Engineer: The site on this Bacillota arginine regulator is largely helical, with greasy side chains lying among acids and bases. How does a minibinder cover the former while satisfying the latter?

The target is: MSNLEKSLRHEVILDIIESKCICKQEELIIELKECGINVTQATLSRDLHEMNIIRKSFENHEHRYIVTKEDKFIKKFKNIFKSSVRSISMQEYFISVNTLDGMASLIGEFIDRLGDGRIAGTVAKKNHILVLCRSVNATQQIFKELDSLRV

The starting binder is: NNEEDKNLTSEEKIRLARILKPLAQKAKERLKAPGAQPMSMDRIGGMYEVYLMLKNLAPPNDKELQSILSEIGEILNEILELNKKIEKAQQ

Predicted structure:
């Protein structure tokens, strides 16, 4: 099974259920087909289960699919970091991260949203991120952690 | 799995890119609408993940695929910037 095809299908499912009131799997299959994605009901059922999507009853007697709250932030950060970082280095209080063009802002935003108390902040330009850490020891710890994501 | 991704033909990769592009464009238009609410970073990150998978599988000499991916990358960067502005305006 192709991870790329599955990942794309999941993103399209999320868009459809956020954009439209979808009450039945048959409706979702039709919407997916209109986007160029053909799936069986069995595959879709497995997708919805994996994505923690449930069918919820609302006061107006509507039933529709919603995503239950689950934080996948860390997994996405790790995957994106691994796929887009070219090199990483450190000096004193700073970690320098070089990325593929256009990726620095996203990676910087993910790092800021970690809420790690050892990090004072980030500055990002097109393909470079500078991470300011609160101590030399914190810098060494954060560097090792970030560098470990690259393997 | 990642090994099956490497077996995708150029035509299949282009087809997948042409599904991703309107998905990203729709998200951008939603964020441009008056009163737009911010997107979660999980949703923005998810689209970037698919983009990166395609980009890592795209041969440098496949001009059609590279052109589509360049457009998608620009759209995704615009989404990130729009989203940051909306979040700042709500703080």

Analyst: It sets helices 1 and 2 against the target's N-terminal region, helix 4 against the stretch around target L106, and helix 3 across both. All structures and binding outcomes here are computed predictions, not measurements.

Engineer: The opening round swaps in D42T, on binder helix 3. What happens?

Analyst: The modelled interface improves. D42 hydrogen-bonds to the backbone of target F73 and touches K76, but sits near the like charge of target D71. Neutral threonine rests against D71 and K76, and binder M41 gains contact with F73. Relief of repulsion is the likely reason. This design becomes the incumbent.

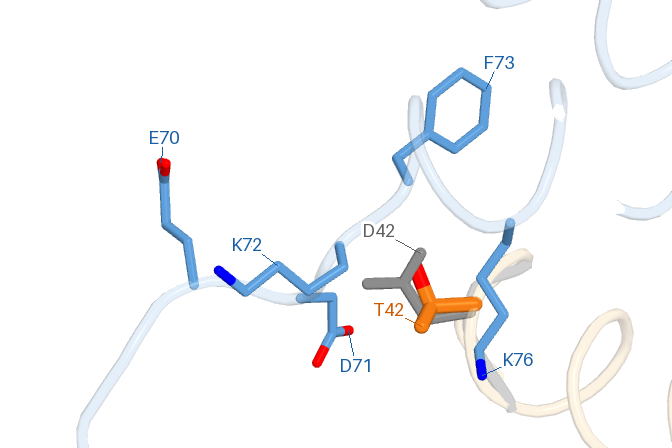
D42T near target D71, F73 and K76, with the old side chain gray, the new one orange and target residues blue. In every panel, a dashed line is a polar contact in that particular model; the text goes by what most predictions agree on, which may be fewer bonds.

Engineer: What about D5N/L23A, on helices 1 and 2?

Analyst: Predicted binding is sharply reduced. Asparagine keeps the hydrogen bonds to the backbone of target N3 and L4 but loses the one to S2. L23 covers target E11, V12 and D15, whereas alanine only grazes the latter two. Lost packing is a plausible cause, though either swap could contribute.

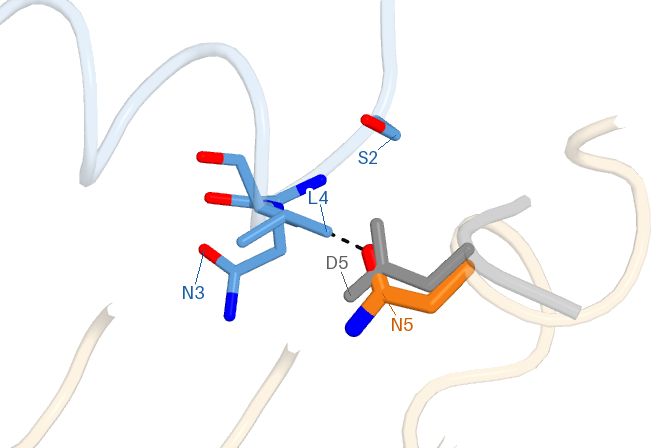
D5N with target S2, N3 and L4.

Engineer: And V50L/E81S, on helices 3 and 4?

Analyst: The pair is predicted to destabilize the complex. Leucine retains valine's contacts with target S7 and L8 and adds E11, while serine gives up a marginal touch on target S105. Binder K26 loses its hydrogen bond to target S19, and binder M53 leaves S7. The larger leucine may displace its neighbors, but its effect isn't isolated.

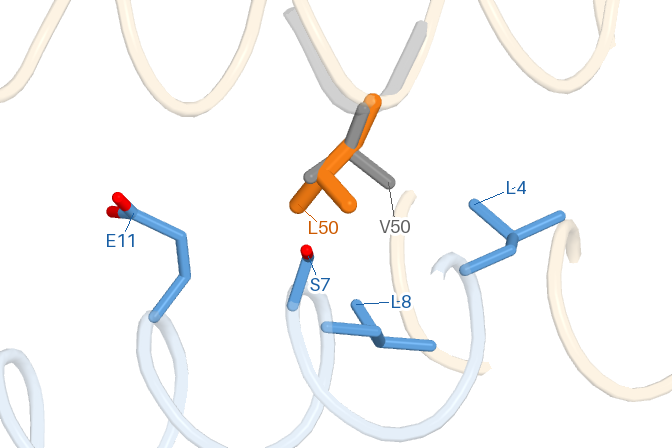
V50L with target S7, L8 and E11.

Engineer: How does L23W fare?

Analyst: Predicted binding is essentially unchanged. Tryptophan covers the same target residues as leucine, reaches L8 and hydrogen-bonds to D15. Meanwhile, binder helix 1 loses contacts with target M1 and S2, so gains and losses may cancel. The incumbent keeps leucine.

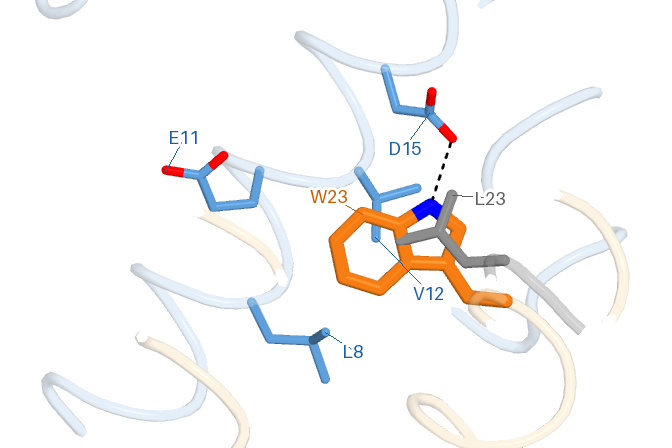
L23W with target L8, E11, V12 and D15.

Engineer: Next is G73L/N83T, both on helix 4.

Analyst: This design is more likely to bind, by the model. Glycine has no stable contact, whereas leucine lies against target G102, and binder N77 now hydrogen-bonds to that residue's backbone. Threonine drops asparagine's faint contact with target R113. Leucine may fill space over the exposed loop, and it generally suits helices better than glycine, but the credit belongs to the pair. Both join D42T in the new incumbent.

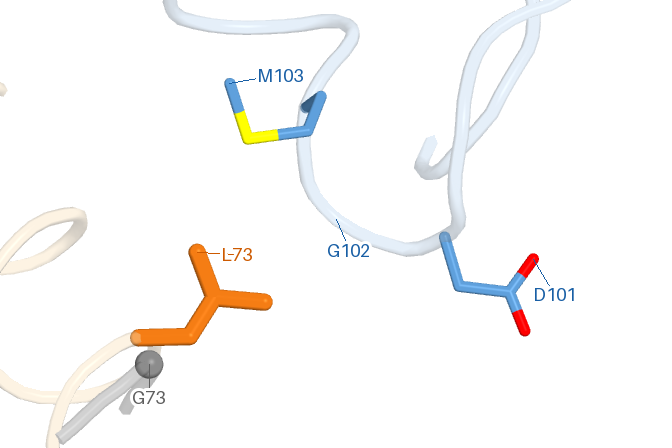
G73L with target D101, G102 and M103.

Engineer: What comes of Y48F/L54I, on helix 3?

Analyst: The modelled interface holds steady. Phenylalanine sits on target M103 and L106 as tyrosine does, and isoleucine takes over leucine's contact with target L4. Both preserve hydrophobic character, and neither is kept.

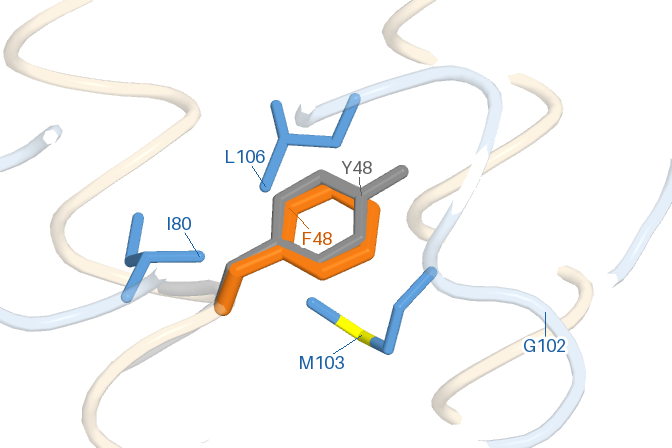
Y48F with target I80, M103 and L106.

Engineer: And P22K/N61D, on helix 2 and in a loop?

Analyst: There is no appreciable change in predicted binding. Neither position holds a lasting target contact before or after, so the added charges seem to find no partner.

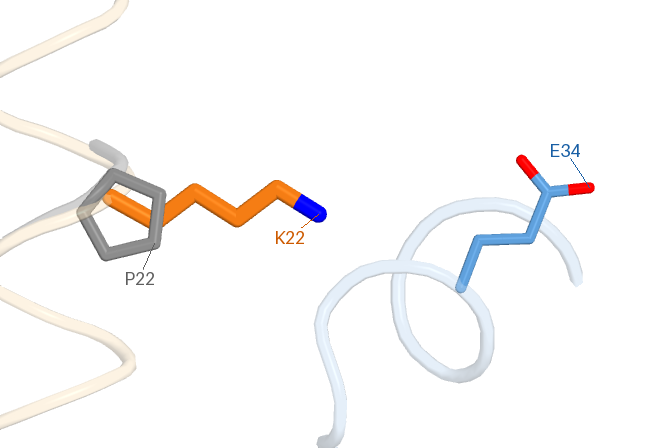
P22K with target E34.

Engineer: Suppose helix 3 takes Y48F/K55L?

Analyst: The design is about as likely to bind, by the model. The ring again covers target M103 and L106. K55 is clear of the target and leucine merely brushes target L100, probably burying too little to matter.

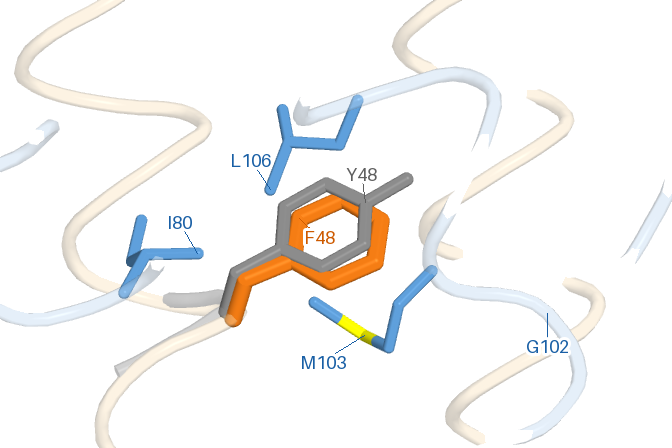
Y48F beside target G102, M103 and L106.

Engineer: What does D5R/L20Y do, on helices 1 and 2?

Analyst: The binder is predicted to bind more weakly. Arginine loses all of aspartate's hold on target S2, N3 and L4. Tyrosine still meets target L8, as leucine does, but binder I19 slips off it, and binder R15 loses its salt bridge to target E5. Aspartate suits the free backbone NH groups at the start of a helix, which arginine cannot cap, although the bulkier tyrosine may share the blame.

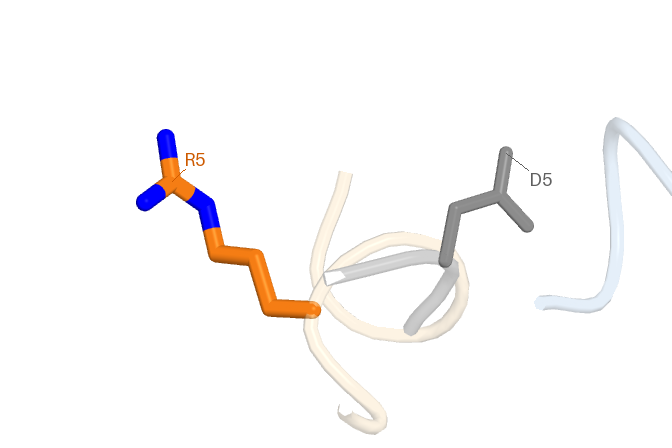
D5R, with the old binder laid onto the new pose and no target residue close enough to draw.

Engineer: Then L8K/K32E, in the loop after helix 1 and on helix 2?

Analyst: Predicted binding stays level. Lysine preserves leucine's contact with target L4 and adds a salt bridge to E5, while position 32 stays off the target. An exposed ion pair may gain little in competition with water. The incumbent stands.

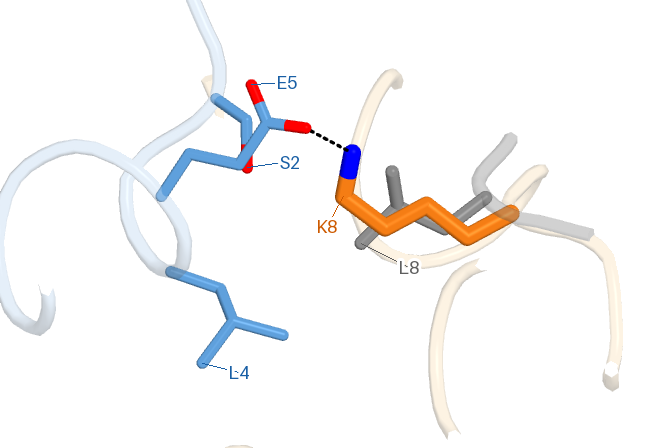
L8K with target S2, L4 and E5.

Engineer: How about M53Y, on helix 3?

Analyst: The modelled interface deteriorates. Methionine nestles against target N3, L4 and S7, but tyrosine retains only L4. A flexible chain apparently follows this surface better than a rigid ring.

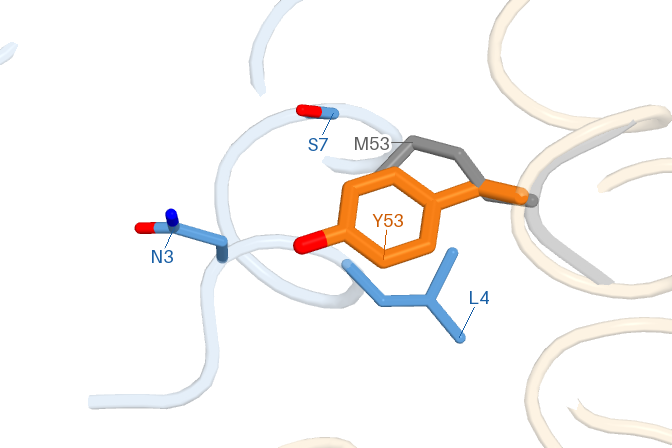
M53Y with target N3, L4 and S7.

Engineer: And L23T/Y51V, on helices 2 and 3?

Analyst: They are predicted to destabilize the complex severely. Threonine touches target V12 and D15 but no longer E11, and valine loses tyrosine's glancing contact with target M103. Binder E49 also loses its hydrogen bond to target N79. Since alanine at 23 also accompanies a steep decline while tryptophan is tolerated, that position probably needs bulk. Neither small residue appears alone, however, and Y51 may support the binder's fold.

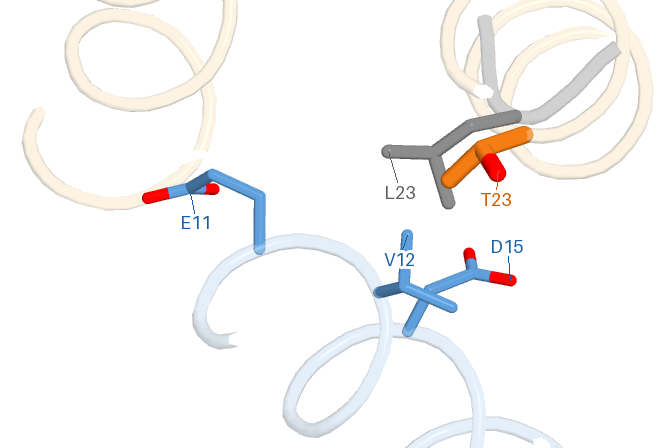
L23T with target E11, V12 and D15.

Engineer: What does Y48F do by itself?

Analyst: It leaves predicted binding much the same. Contact with target M103 and L106 persists, suggesting that the hydroxyl is dispensable. Tyrosine stays in the incumbent.

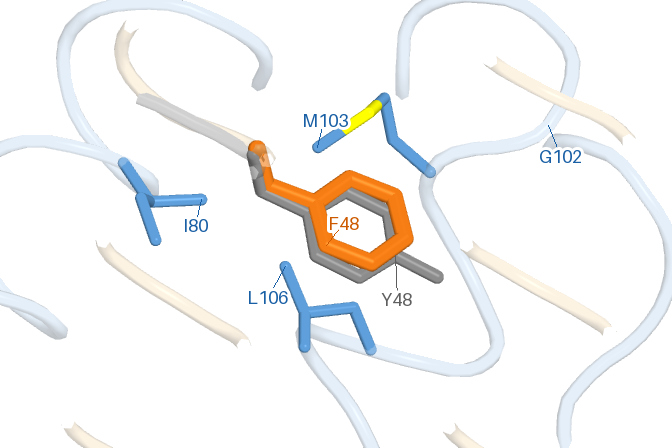
Y48F among target I80, G102, M103 and L106.

Engineer: Now L16A/N56T, on helices 2 and 3.

Analyst: The modelled interface is neither better nor worse. L16 lies across target L4, E5 and L8, while alanine only skims L4 and L8. Threonine sheds slight contacts with target S83 and L100, and the bridge from binder R15 to target E5 disappears. The contacts don't explain why these losses are tolerated.

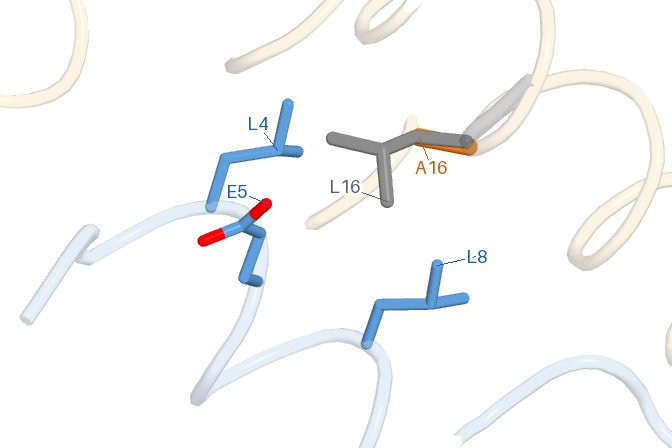
L16A with target L4, E5 and L8.

Engineer: And N61D alone?

Analyst: Predicted binding is unaffected. This loop position stays away from the target as either amide or acid.

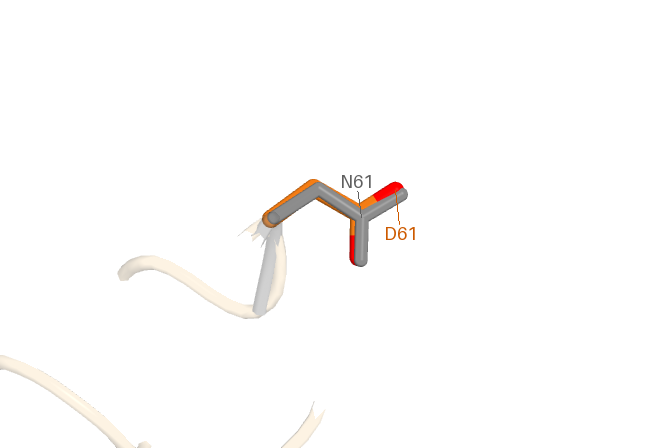
N61D, with no target residue near enough to draw.

Engineer: What follows from T42F/K84V, on helices 3 and 4?

Analyst: The binder is predicted to bind about as tightly. In the incumbent, T42 hydrogen-bonds to target D71 and touches K72 and K76. Phenylalanine leans on D71 and K76 without that bond. Valine still contacts target E109 but forfeits lysine's salt bridge. This fits the idea that position 42 mainly benefits from losing its negative charge. Neither swap is adopted.

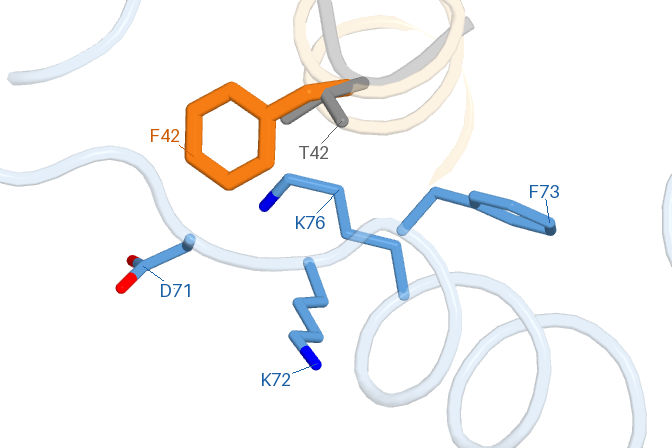
T42F with target D71, K72, F73 and K76.

Engineer: And K32E on its own?

Analyst: The modelled interface shows no real shift. Neither lysine nor glutamate engages the target from this part of helix 2, which probably explains why charge reversal is harmless.

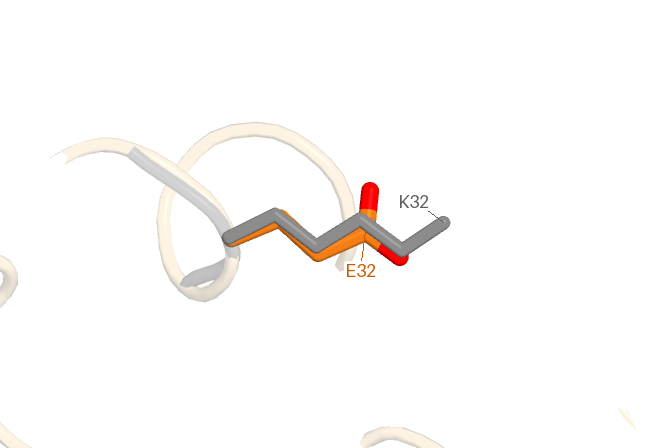
K32E, with no target residue within drawing range.

Engineer: Which design comes out best overall?

Analyst: The one carrying D42T/G73L/N83T. It is far more likely to bind than the start, by the model, and its predicted interface is confident.

Its sequence is: NNEEDKNLTSEEKIRLARILKPLAQKAKERLKAPGAQPMSMTRIGGMYEVYLMLKNLAPPNDKELQSILSEILEILNEILELTKKIEKAQQ

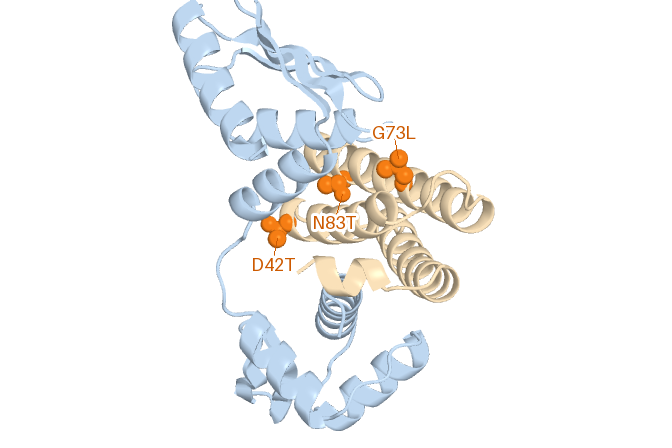
The final complex, with the target pale blue, the binder pale orange and side chains that differ from the start as orange spheres.

Engineer: So what does this target want from a binder?

Analyst: The predictions favor hydrophobic cover on both patches. On the N-terminal one, that means a large side chain at binder 23 over target V12, flexible M53 against target N3, L4 and S7, and probably compact V50, with D5 capping the target helix. On the other, an aromatic ring at binder 48 covers target M103 and L106, supported by binder M41, L52 and L80. Binder L73, introduced with T83, extends that cover to target G102.

Around the edges, the model pairs binder K26 and R30 with target D15, binder R43 with target E11 and E18, binder E49 with target K76, and binder E87 with target R113, though no round swaps those residues. It favors a neutral residue at binder 42, beside target D71, and is indifferent to the charges tried at 32 and 61. The predictions argue against an acid at 42 and tyrosine at 53 and, less certainly because those swaps come in pairs, against shrinking 23, enlarging 50 or replacing D5.